Researcher: The target is the TraK protein of Candidatus Regiella insecticola, possibly a single domain of it: MPESYAQADLTQSHASAPTGLTMTAEQAWVGDALRVIRYQVRNPNAYSVRVTEPDFWQPGIRAVMFTQPVKHLLPGATLSLYITTGRE

The starting binder is a nanobody, numbered sequentially rather than by an antibody scheme: QVQLQESGGGLVQAGGSLRLSCAASGNTSSIDEMGWYRQAPGKEREFVAGIVEDDIAYADSVKGRFTISRDNAKNTVYLQMNSLKPEDTAVYYCAAVPESSPKLYWGQGTQVTVSS

How does it sit?

Modeller: It lies mainly along target residues Q68 to A77. In CDR2, V52 rests on target H72 and L74, A57 meets V70, and D55 hydrogen-bonds to H72 and the K71 backbone. E33 in CDR1 hydrogen-bonds to target S48, while framework Y37 and CDR3 L104 lean on target P75. All structures and binding effects here are computed by a structure prediction model, not measured.

Researcher: The first round makes the replacements I51M and V52N in CDR2. What happens?

Modeller: The pair underperforms in silico. I51 only grazes target L74, whereas V52 sits against H72 and L74. Polar asparagine may suit that patch poorly, but the variant has no reliable pose and neither replacement is isolated.

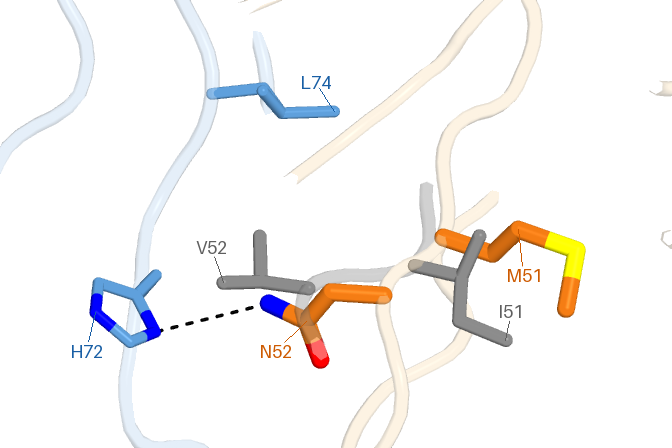
V52N and I51M near target H72 and L74, with old side chains gray, new ones orange and target residues blue. Only one of the repeated predictions is pictured each time, with dashes for its possible hydrogen bonds; the discussion ignores those that don't recur across predictions.

Researcher: What about P102R in CDR3?

Modeller: Predicted affinity rises. Proline hardly reaches target A46, while arginine lies against Y47, plausibly because its long side chain suits an aromatic ring. This becomes the current lead.

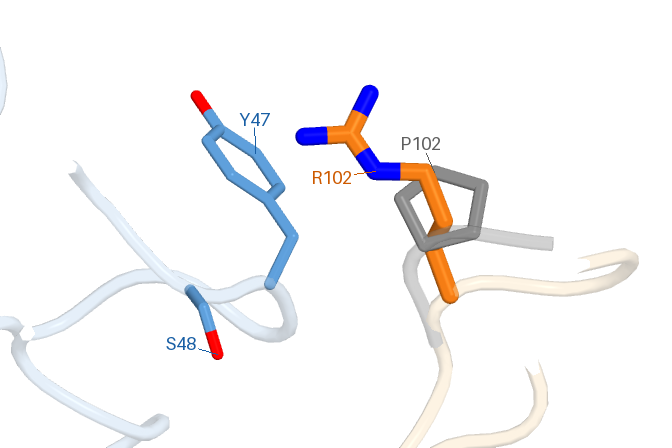
P102R beside target Y47 and S48.

Researcher: And G35L, I51G and L104T, across all three CDRs?

Modeller: Computed binding goes down sharply. G35 and I51 skim target L74 in the lead, and L104 rests on P75. The variant cannot be placed confidently, so the cause stays open.

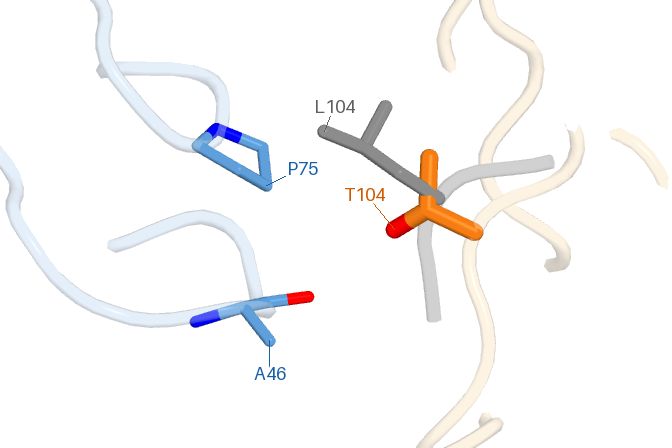
L104T laid onto the earlier pose, near target A46 and P75.

Researcher: How do V52Y, I56V and Y58V fare in CDR2?

Modeller: They are strongly disfavored by the calculation. Tyrosine may crowd target H72 and L74, where valine fits. But I56, near target V70, and Y58, whose backbone bonds to Q68, also change, and no dependable pose emerges.

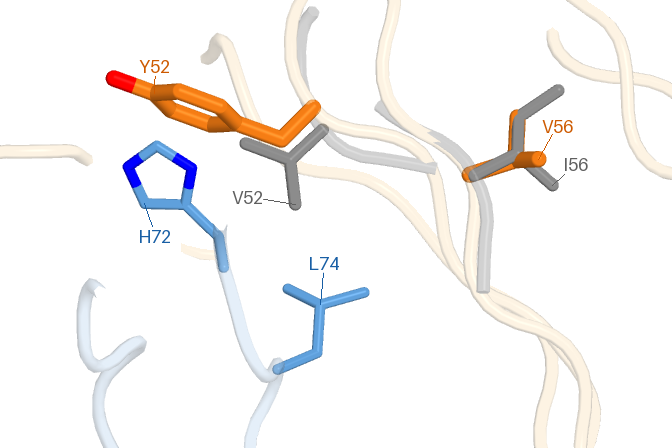
V52Y and I56V, with target H72 and L74.

Researcher: Next is L104P alone.

Modeller: The predicted effect is strongly negative. The leucine that meets target P75 is gone, and proline restricts the backbone. With the pose uncertain, contacts cannot show whether either matters.

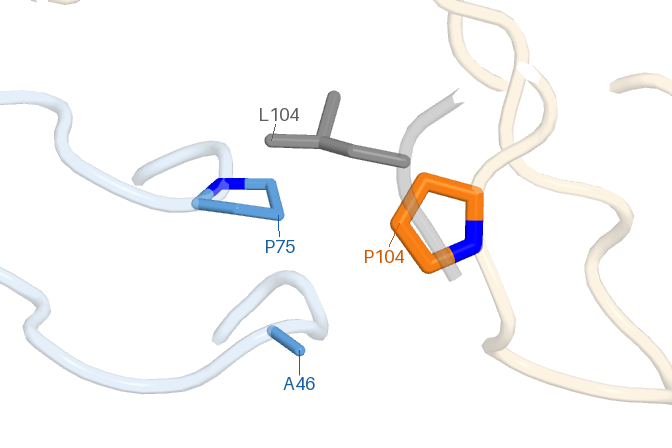
L104P near target A46 and P75.

Researcher: What does I56T do?

Modeller: Computed binding is about level, and the lead stays. Both side chains only brush target Q68 and V70, so a more polar one probably has little to disturb.

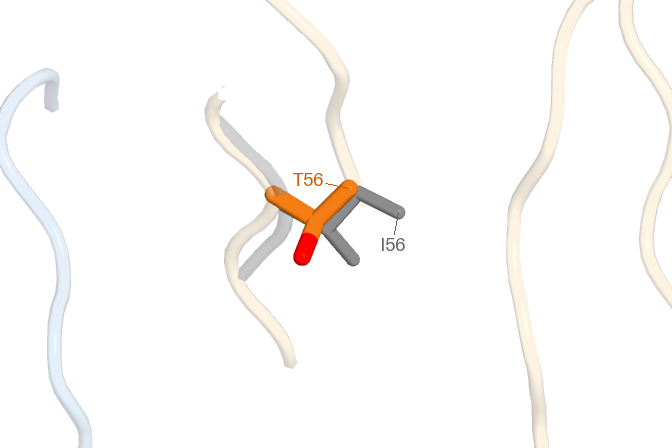
I56T, with no target residue close enough to draw.

Researcher: And reversing a CDR3 charge with E99R?

Modeller: Predicted affinity hardly moves. Neither residue keeps a lasting contact with the target, which may explain the indifference. The replacement is not kept here.

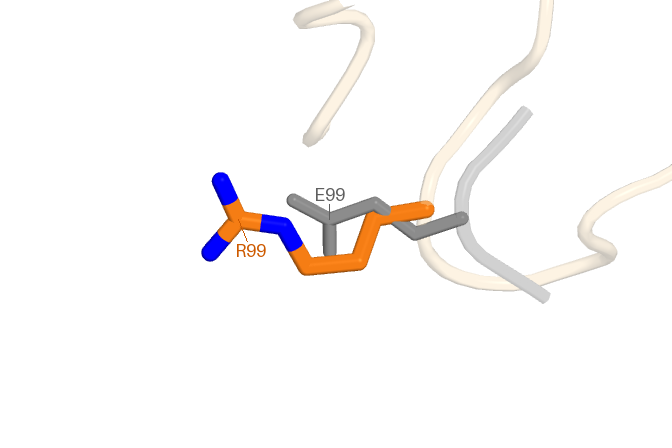
E99R, with no target residue in drawing range.

Researcher: This round pairs E33L with I56H.

Modeller: That underperforms badly in silico, with no trustworthy pose. Leucine cannot make E33's hydrogen bond to target S48, a possible cost, although the histidine at peripheral position 56 could contribute too.

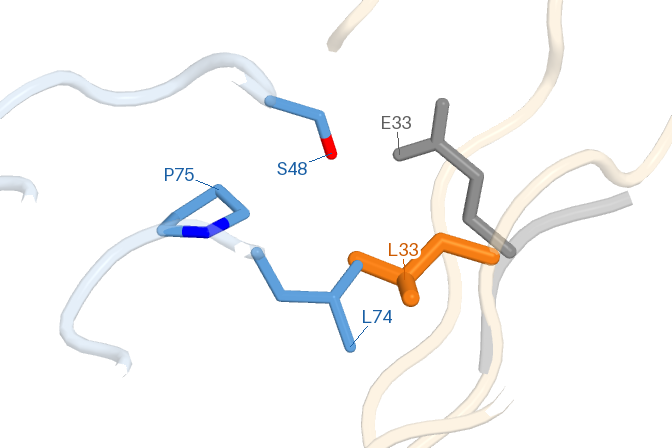
E33L laid onto the earlier pose, near target S48, L74 and P75.

Researcher: What about G50S, Y58L and L104R?

Modeller: Predicted affinity falls steeply. In the lead, G50 borders target L74, Y58 bonds to Q68 and L104 contacts P75. Arginine would put charge beside a nonpolar ring, but the variant's placement is too doubtful to single out a cause.

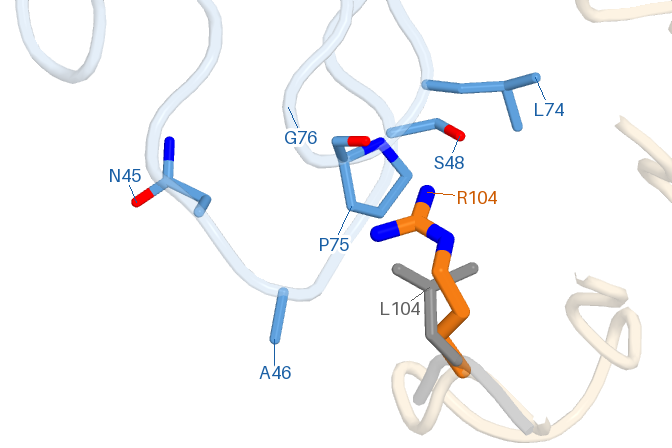
L104R laid onto the earlier pose, near target A46, L74 and P75.

Researcher: Does shortening the acid with E33D matter?

Modeller: The predicted effect is neutral, so E33 stays. Aspartate keeps the hydrogen bond to target S48 and the contact with L74, suggesting either length serves.

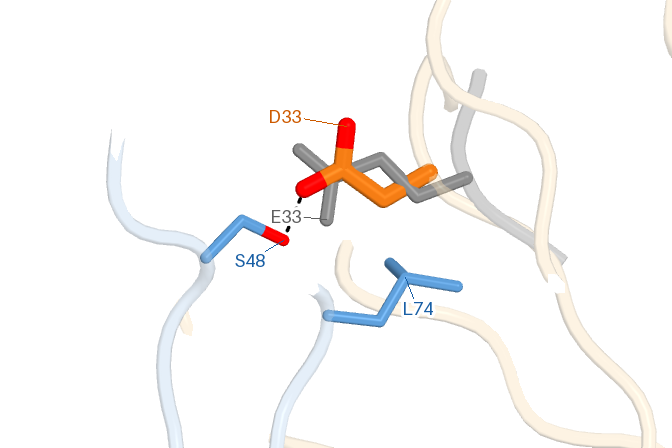
E33D with target S48 and L74.

Researcher: And Y58L by itself?

Modeller: It is disfavored by the calculation. Its backbone still hydrogen-bonds to target Q68, so the contacts don't explain the loss. Tyrosine may help support the binder's own structure.

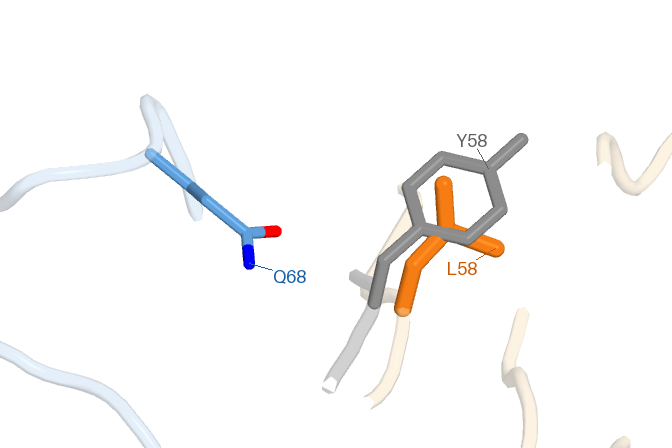
Y58L beside target Q68.

Researcher: Now E33H and M34Y in CDR1, with V97D in CDR3.

Modeller: Computed binding drops a long way, and no pose is convincing. E33 bonds to target S48 in the lead, M34 grazes L74 and V97 sits on P75. Burying aspartate there could be costly, though the replacements can't be separated.

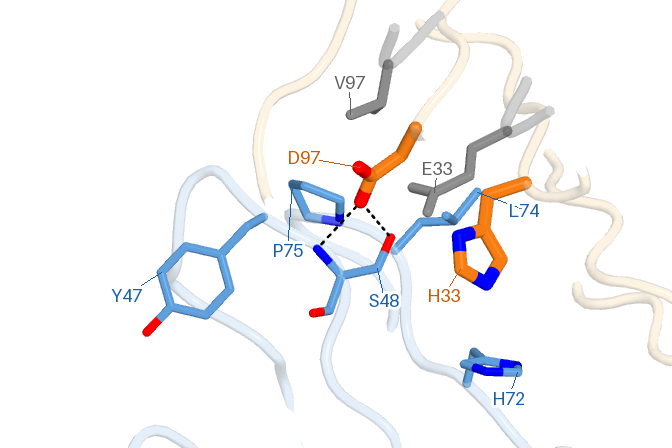
E33H and V97D near target S48, L74 and P75.

Researcher: What happens with A57L and L104P together?

Modeller: The pair outperforms the current lead by a wide margin in silico and takes its place. Alanine reaches only target V70, while leucine spans Q68, V70 and L79, apparently filling a largely hydrophobic patch. P104 only lightly touches target A46 and P75, and binder E33 and F47 slip off L74. Since L104P alone does poorly on the same lead, A57L makes the difference. Whether proline adds anything alongside it is unknown.

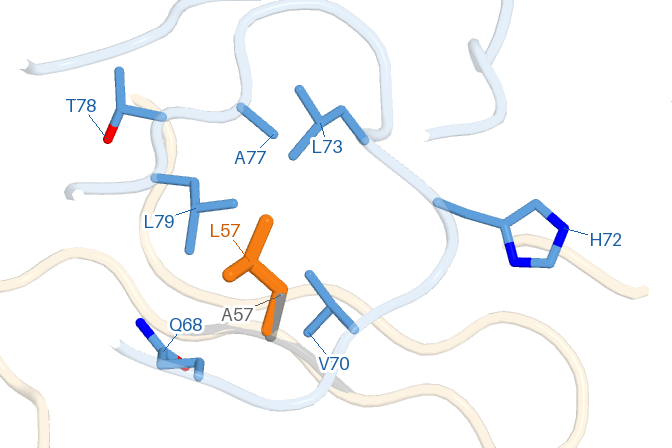
A57L among target Q68, V70 and L79.

Researcher: Then V52A, E99R and S101L?

Modeller: The predicted effect is positive, and all three enter the current lead. L101 gains a contact with target Y47 that serine lacks. A52 keeps target H72 but gives up L74, which binder E33 regains, and R99 stays clear of the target. Leucine against the ring is a plausible contributor, though it is not tested alone.

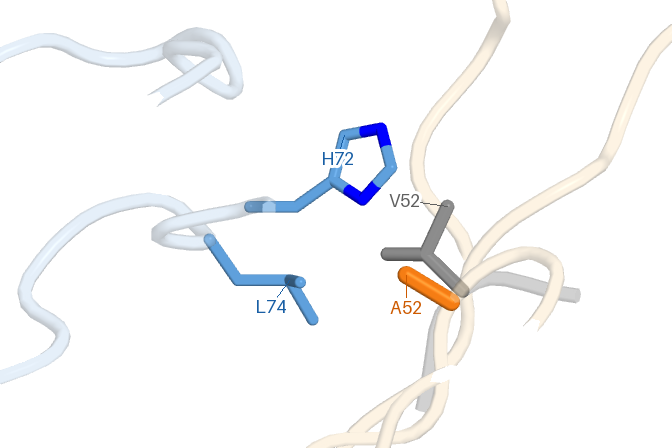
V52A near target H72 and L74.

Researcher: How about E33D with V97I?

Modeller: The calculation has no real preference, so the lead holds. D33 still bonds to target S48, and I97 covers L74 and P75 as valine does. Binder F47 returns to L74 and binder D60 no longer sits near the like-charged target E26, without net benefit.

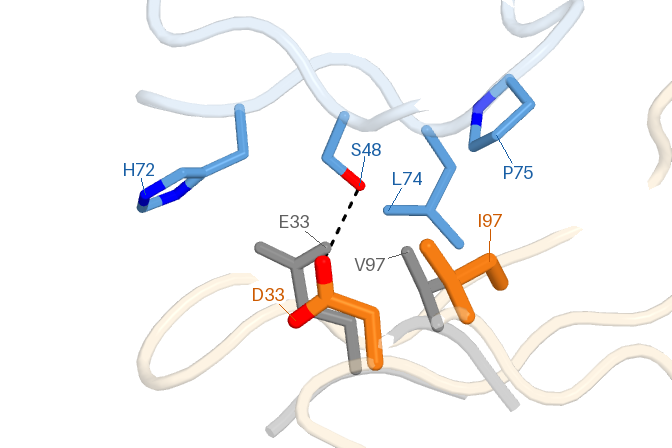
V97I and E33D with target S48, L74 and P75.

Researcher: What do G50L and Y58W give?

Modeller: A large fall in predicted affinity. L50 presses on target L74, which glycine only skims, and W58 keeps the backbone bond to Q68. Binder E33 gains target H72, but A52 loses it, and framework hydrogen bonds from D60 to target S80 and from K63 to T67 disappear. The extra bulk may shift the binder.

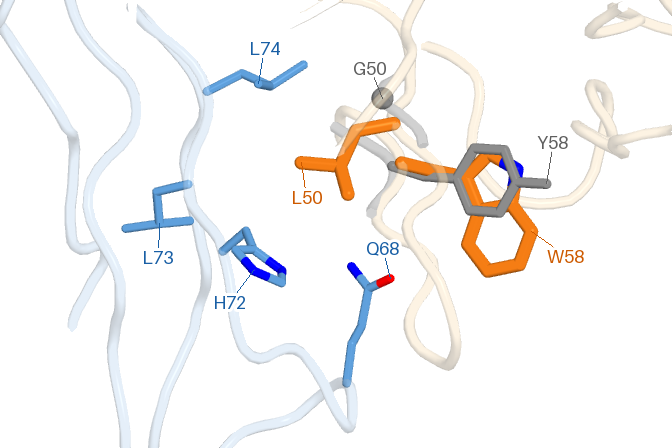
G50L and Y58W near target Q68, H72 and L74.

Researcher: And S29R in CDR1 with V97I?

Modeller: Computed binding is essentially unchanged, and neither is kept. Position 29 stays off the target with either residue, and I97 preserves the contacts with target L74 and P75. Binder F47 picks up L74 while A52 leaves H72.

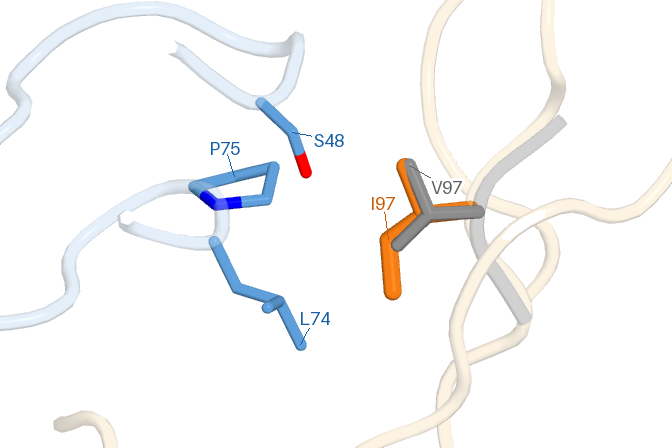
V97I with target S48, L74 and P75.

Researcher: What about E33A, E53R and D55F?

Modeller: Together they underperform in silico. A33 loses the hydrogen bond to target S48, and R53 gives up glutamate's salt bridge to target R50. F55 spreads over target V70, K71, H72 and L74 but lacks aspartate's hydrogen bonds. The added nonpolar contact seems not to repay these combined losses.

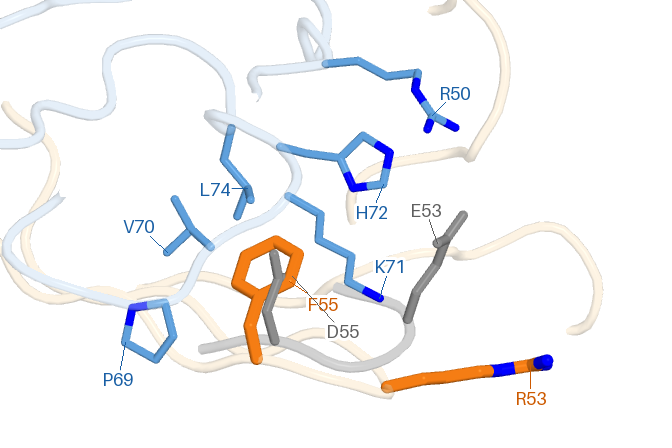
D55F and E53R near target R50, K71 and H72.

Researcher: And G50M, E53R and L101R?

Modeller: Computed binding goes down. M50 reaches target H72 and L74, but the salt bridge to target R50 is lost and R101 leaves Y47. Binder E33 gains H72, while A52 loses it and D55 drops a hydrogen bond there. Any of these could contribute.

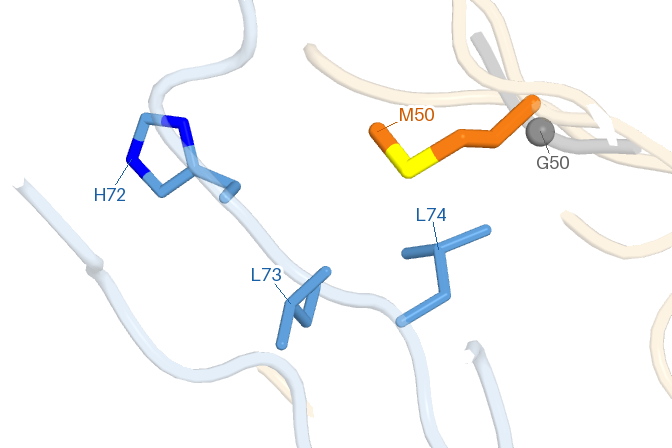
G50M near target H72, L73 and L74.

Researcher: Which design comes out best overall?

Modeller: The one carrying V52A, A57L, E99R, S101L, P102R and L104P. It far outperforms the start in silico, with moderate confidence in its interface: QVQLQESGGGLVQAGGSLRLSCAASGNTSSIDEMGWYRQAPGKEREFVAGIAEDDILYADSVKGRFTISRDNAKNTVYLQMNSLKPEDTAVYYCAAVPRSLRKPYWGQGTQVTVSS

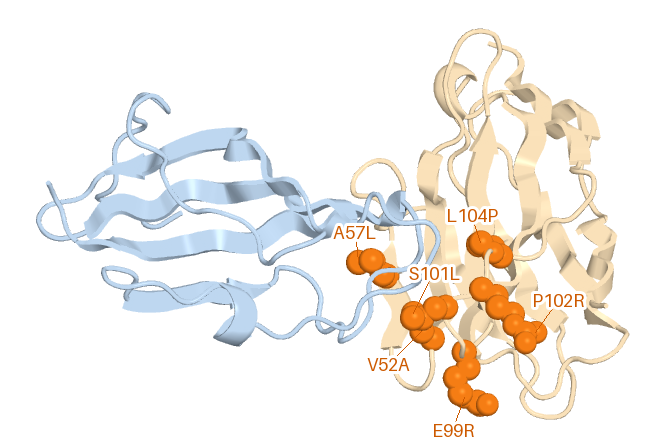
The final complex, target pale blue and binder pale orange, with side chains that differ from the start as orange spheres.

Researcher: So what does this target want from a binder?

Modeller: The predictions most clearly favor leucine at binder position 57, against target Q68, V70 and L79. They also favor CDR3 reaching target Y47, first through R102 and, in the final design, through L101. Binder Y37 and a branched hydrophobic residue at 97 cover target P75, and a small nonpolar residue at 52 meets H72.

Around these, the favored designs keep acids: glutamate or aspartate at 33 for target S48, E53 for target R50, and D55 for target K71 and H72. Position 99 tolerates either charge, and proline at 104 is favored only in designs that also carry L57.

The predictions argue against replacing Y58, though only leucine is tested there alone. On the weaker evidence of combined replacements, they also disfavor enlarging binder G50, putting polar or bulky residues at 52, and giving up those interface acids.